Mutating a minibinder against a bacterial protein tyrosine phosphatase

The target was a bacterial protein tyrosine phosphatase.

Target sequence: MSSKEIDIDEITETPFDRSYWADHEHLLAGCYPGDIDPELARKKITYLLRYGIRHIINLMEEGERDRYYNEFAPYENTLKKAAESLKVDVTCNRHPIKDFGIAPPEKIREILDEIDAKVSEGKRVYIHCWGGIGRTGMIVGCYLVRHGYADGASVIDKLKELRANISNGFIASPESAMQKEVVKNWKFGE

Starting binder: MEPREAIEIMVEVSPTLDPDEIDDLYGILKDIIAGKVESGELTKDEGRELMEELLDEYDAARAAAQ

Predicted complex (target, then binder):
């Protein structure tokens, strides 16, 4: 047997940079899909819908600002307009986690159950924070372990592989030591 | 800024900061390193090594601020 299987990192058509398929055809993960430029926001949001995304999980706190104190432009109105134009239904739900923070296990399970429920309905899910690295990497890591695509010993390397071809993929995901400990301690089926 | 100055700034400035300010500083320094990779001033491998060092210092700073 070859020493390497075909790696999912080699098969990535994604709607925009800084996004990656965490679970092929089910879960896309990445950066904040809005933009201060309305035309860029509209394009990114439209591409999400064209790539089949029908549910979005937003891990950012309401009113969160970038490090230069610019408000992140809400994308919900843009999302509704794009869905109407494409004649599809889309839903969006916020599960706020403090930037650089963690969430209690019960909250993480709730998010993972929501992903699984939407996937069972035949929907593709997009999950994001600002950069798609820390908070997003923590939830994606737990998702990978829940479903047996990785375990606590391999999950950090698995995330590196999944993110190999995006522009910010050189940054470890998740970021903080506390976030890394969450994914390393997660268990299959949880 | 020179790329390695990001590490020095985290080490020297973080002891004067509360946890939220340490997080903000890390985010700024991360964005600077990422910008240098995007511009080609740093290769991806150079950026990865610097980010690993920055994260080590960030984690140490957060632990000290607890």

All structures and changes in binding described here came from prediction, and none was measured.

Round 1 tried D23F, which was predicted to bind much more weakly than the starting design. The binder's Asp23, in helix 2, had rested against the target's Phe100. A second aromatic ring might seem a natural partner, but the variant could not be placed reliably on the target, perhaps because the ring was too bulky.

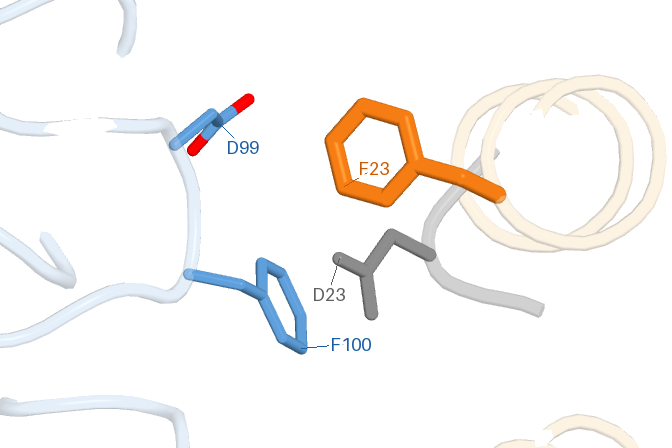
D23F near the target's Asp99 and Phe100, with the old side chain in gray, the new one in orange and target residues in blue. Dashes in these pictures mark polar contacts in a single prediction; a bond that most other predictions lack is treated as absent in the text.

In round 2, D24S/Y26F in helix 2 gave much weaker predicted binding. Neither Asp nor Ser at binder position 24 held a consistent contact. Phe26 still lay against the target's Phe100, but lost Tyr26's hydrogen bond and packing with the target's Glu175, while the binder's Lys30 left the target's Ile171. The missing hydroxyl was the likely culprit, although the mutations were made together.

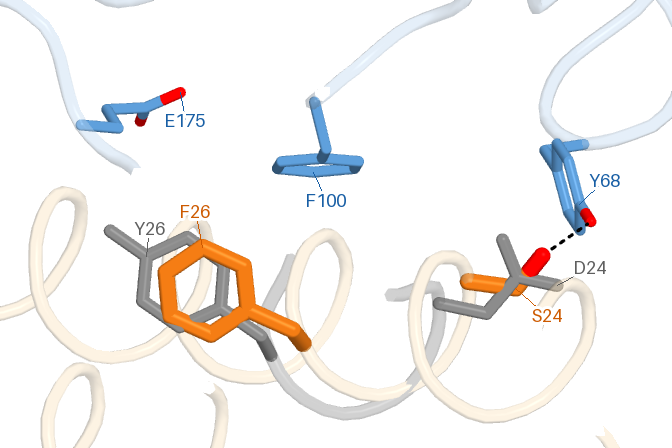
Y26F and D24S, shown with the target's Tyr68, Phe100 and Glu175.

Round 3, G27Q, left predicted binding about the same, so the starting design remained the running best. Gly27 in helix 2 had only grazed the target's Arg67, and Gln merely brushed the target's Phe100 and Trp130. There was apparently room for a side chain, but this one found no firm partner.

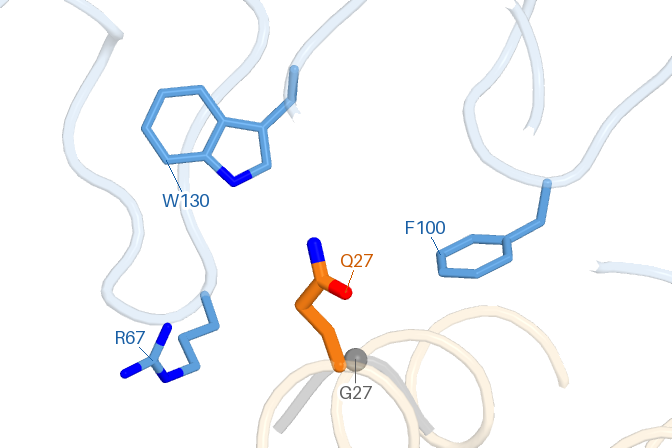
G27Q with the target's Arg67, Phe100 and Trp130.

The round 4 variant, D31Q/M51R, was predicted to bind far more weakly. Asp31 in helix 2 had been in marginal contact with the target's Arg67, and Met51 in helix 3 had sat against the target's Phe170 and Ile171. No dependable complex emerged. Putting a charge against those hydrophobic residues could have been costly, but so could removing an acid near an arginine.

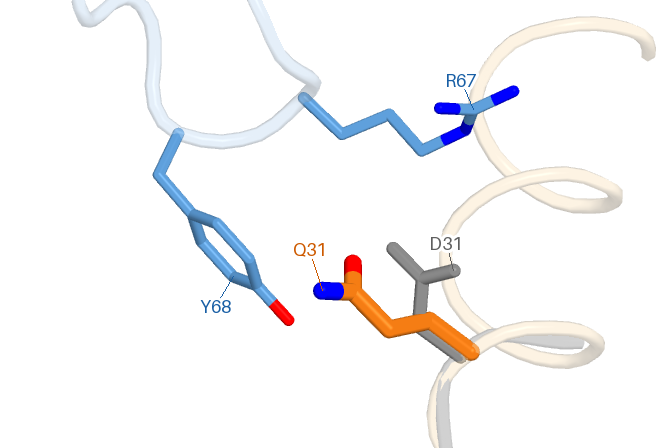
D31Q beside the target's Arg67 and Tyr68, with the variant overlaid on the earlier design's pose.

Round 5 brought D24W/G47V and a large drop in predicted binding. The binder's Asp24 had no regular partner, and Gly47 in helix 3 only skimmed the target's Phe170. Both replacements added bulk, so crowding was plausible, but the variant's placement was too uncertain to show where the trouble lay.

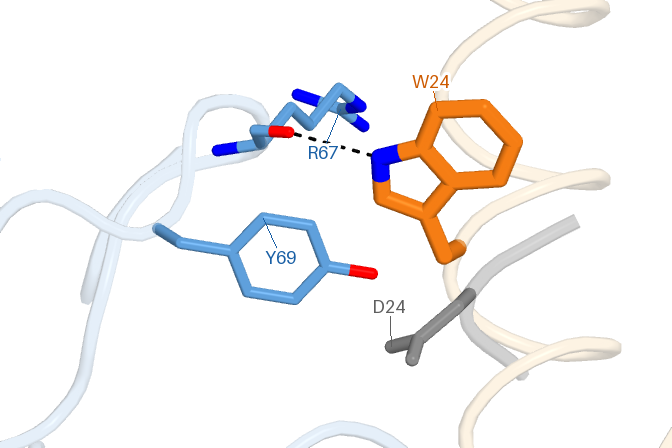
D24W near the target's Arg67 and Tyr69.

R48V, in round 6, was also predicted to bind much more weakly. Arg48 in helix 3 had been near the target's Lys160, a potentially repulsive pairing, and Val replaced that with a hydrophobic contact to the target's Phe170. Elsewhere, however, the binder's Tyr26 and Leu55 both lost hold of the target's Glu175. The short, branched side chain may have shifted how the helices sat.

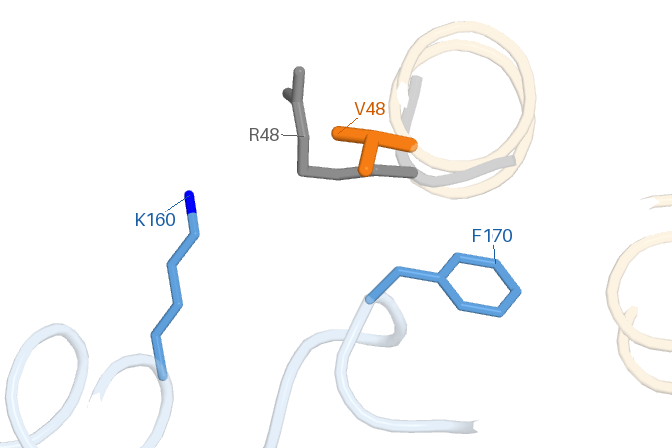
R48V with the target's Lys160 and Phe170.

With G27R in round 7, the design was predicted to bind more tightly, and it became the running best. Where the binder's Gly27 had hardly reached the target, Arg formed a salt bridge with the target's Asp99 and lay along its Phe100. Since neutral Gln had made no difference, the gain probably came from combining a long side chain with a positive tip.

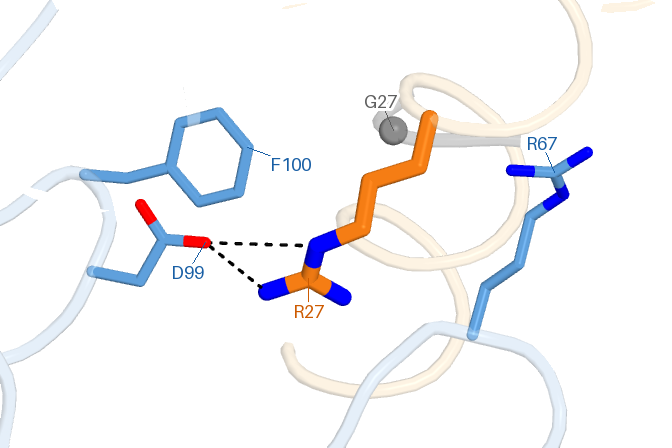
G27R among the target's Arg67, Asp99 and Phe100.

Round 8 added D23Y to that design, and predicted binding became much weaker. The binder's Asp23 had again been touching the target's Phe100, and Tyr, like Phe before it, left no trustworthy binding arrangement. The two results suggested that this position needed something smaller than a ring, or needed its negative charge.

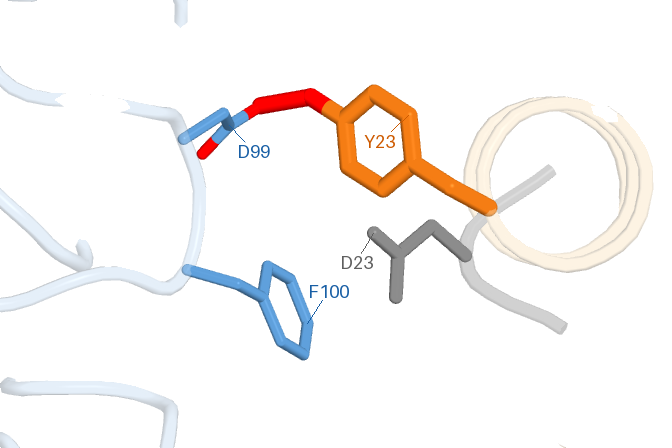
D23Y next to the target's Asp99 and Phe100.

In round 9, I28D/D59F was predicted to bind far more weakly than the running best. Ile28 in helix 2 had only lightly met the target's Arg67. Asp59 in helix 3 had nestled against the target's Ala177 and hydrogen-bonded to its backbone, a bond that a Phe side chain cannot make. The variant's position on the target was unresolved, and neither mutation could be blamed alone.

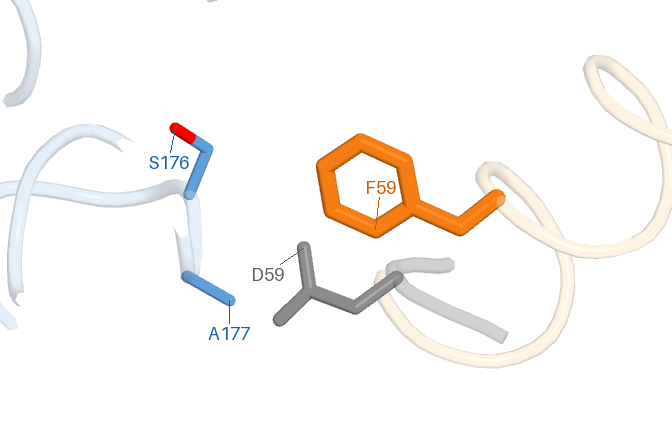
D59F by the target's Ser176 and Ala177.

Much weaker binding was likewise predicted for D31W/D59H in round 10. In the running best, the binder's Asp31 now formed a salt bridge with the target's Arg67, while Asp59 held the backbone of the target's Ala177. Exchanging both acids for rings gave no convincing complex, possibly because two polar anchors went at once.

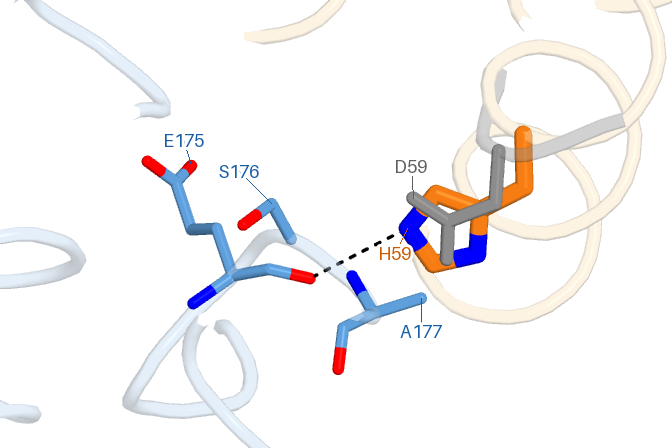
D59H with the target's Glu175, Ser176 and Ala177.

Round 11 tested D24S alone, and it was predicted to bind more weakly. Although the binder's Asp24 had lacked a partner at the start, in the Arg27 design it hydrogen-bonded to the target's Tyr69. Ser kept no lasting contact, presumably because it was too short to reach.

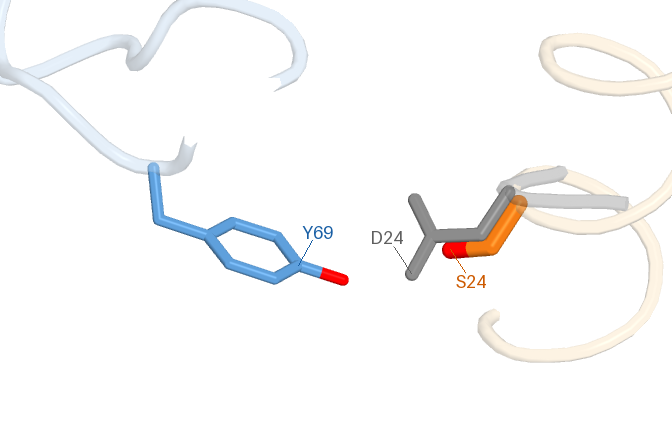
D24S and the target's Tyr69.

Round 12 combined G47A/Y58F, both in helix 3, and the variant was predicted to bind more tightly. It took over as the running best, with Arg27 retained. Ala47 settled against the target's Phe170, which Gly had only skimmed, and Phe58 kept Tyr's contact with the target's Phe100. The binder's Lys44 also regained a hydrogen bond to the backbone of the target's Ile166, present in the starting design. The added methyl may have filled a small gap and steadied the helix, but its share could not be separated from that of Phe58.

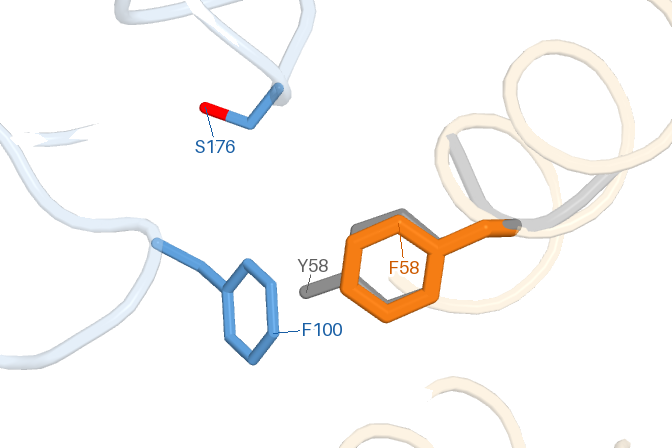
Y58F with the target's Phe100 and Ser176.

For R27G/M51L in round 13, the prediction was much weaker binding. Going back to Gly at binder position 27 gave up the target's Asp99 and Phe100, while Leu51 touched the target's Phe170 and Ile171 as Met had. The binder's Ala34 and Lys44 moved against Phe170, but Lys44 lost its backbone bond and Tyr26 its packing with the target's Glu175. Round 7 pointed to the missing Arg as part of the cost, though Leu may have contributed.

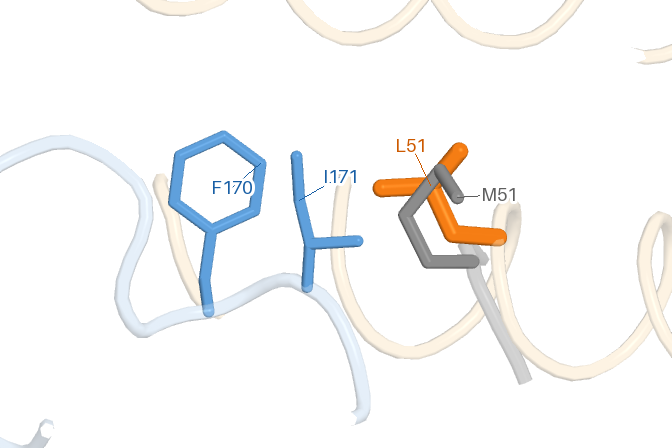
M51L against the target's Phe170 and Ile171.

L55F in round 14 was predicted to bind much more weakly. Leu55 in helix 3 had leaned on the target's Glu175, and Phe also reached the target's Phe100 and Ser176. The binder's Ala34 and Lys44 again met the target's Phe170, but Tyr26 lost its packing with Glu175, Arg27 left Phe100, and Lys44's backbone bond broke. The larger ring seemed to win its contacts by displacing more useful ones.

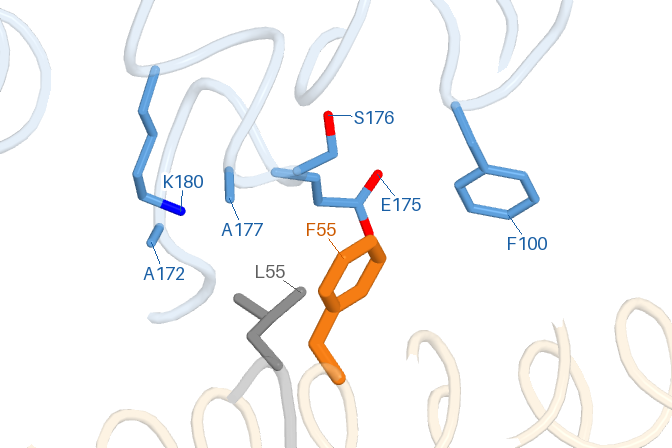
L55F amid the target's Phe100, Ala172, Glu175, Ser176, Ala177 and Lys180.

Round 15 tried I28N/K30W in helix 2, and predicted binding fell sharply. Asn28 turned Ile's faint contact with the target's Arg67 into a hydrogen bond. Trp30 stayed on the target's Ile171 but could not replace Lys30's salt bridge to the target's Glu175. The binder's Arg27 picked up that acid, while Tyr26 lost its packing there. Disturbing this cluster probably outweighed the new bond, though neither mutation was tested alone.

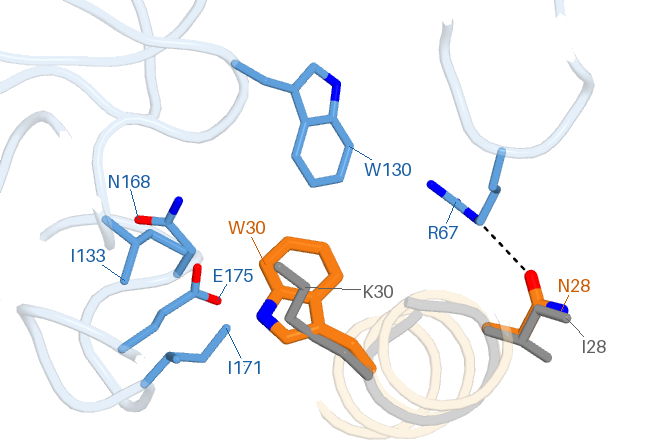
K30W and I28N, with the target's Arg67, Trp130, Ile133, Asn168, Ile171 and Glu175.

The best design overall was the one from round 12, carrying G27R/G47A/Y58F. It had a confidently modelled interface and was predicted to bind much more tightly than the starting design.

Final binder: MEPREAIEIMVEVSPTLDPDEIDDLYRILKDIIAGKVESGELTKDEARELMEELLDEFDAARAAAQ

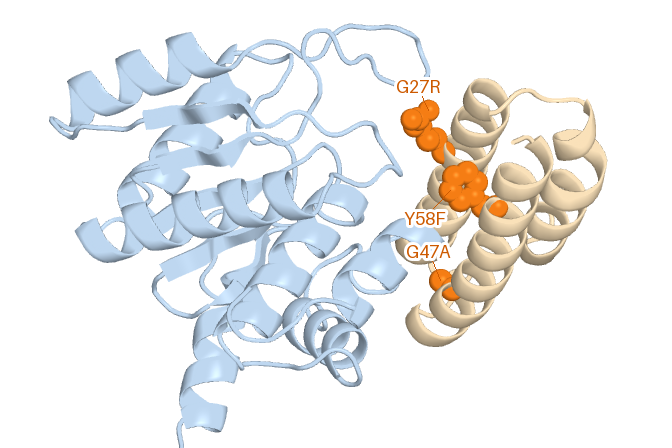
The final complex, with the target in pale blue, the binder in pale orange and the side chains changed from the start as orange spheres.

For this target, the predictions favored close-fitting hydrophobic contacts surrounded by matched polar ones. The target's Phe100 was met by the binder's Asp23, Tyr26, Arg27 and Phe58, and its Phe170/Ile171 patch by the nonpolar Val37, Ala47 and Met51. The target's Glu175 was best served by a hydroxyl from Tyr26, a positive charge from Lys30 and a modestly sized Leu55. Every variant seen to lose Tyr26's packing there was predicted to bind much more weakly.

The predictions also favored a long, positive Arg27 for the target's Asp99, and binder acids at 24, 31 and 59 for the target's Tyr69, Arg67 and Ala177 backbone, with Lys44 reaching the Ile166 backbone. The evidence for Asp31 and Asp59 came only from paired mutations. The changes to avoid were aromatic rings at binder positions 23 and 55, shortening Asp24 to Ser, and swapping Arg48 for Val, even though that arginine sat near the target's Lys160.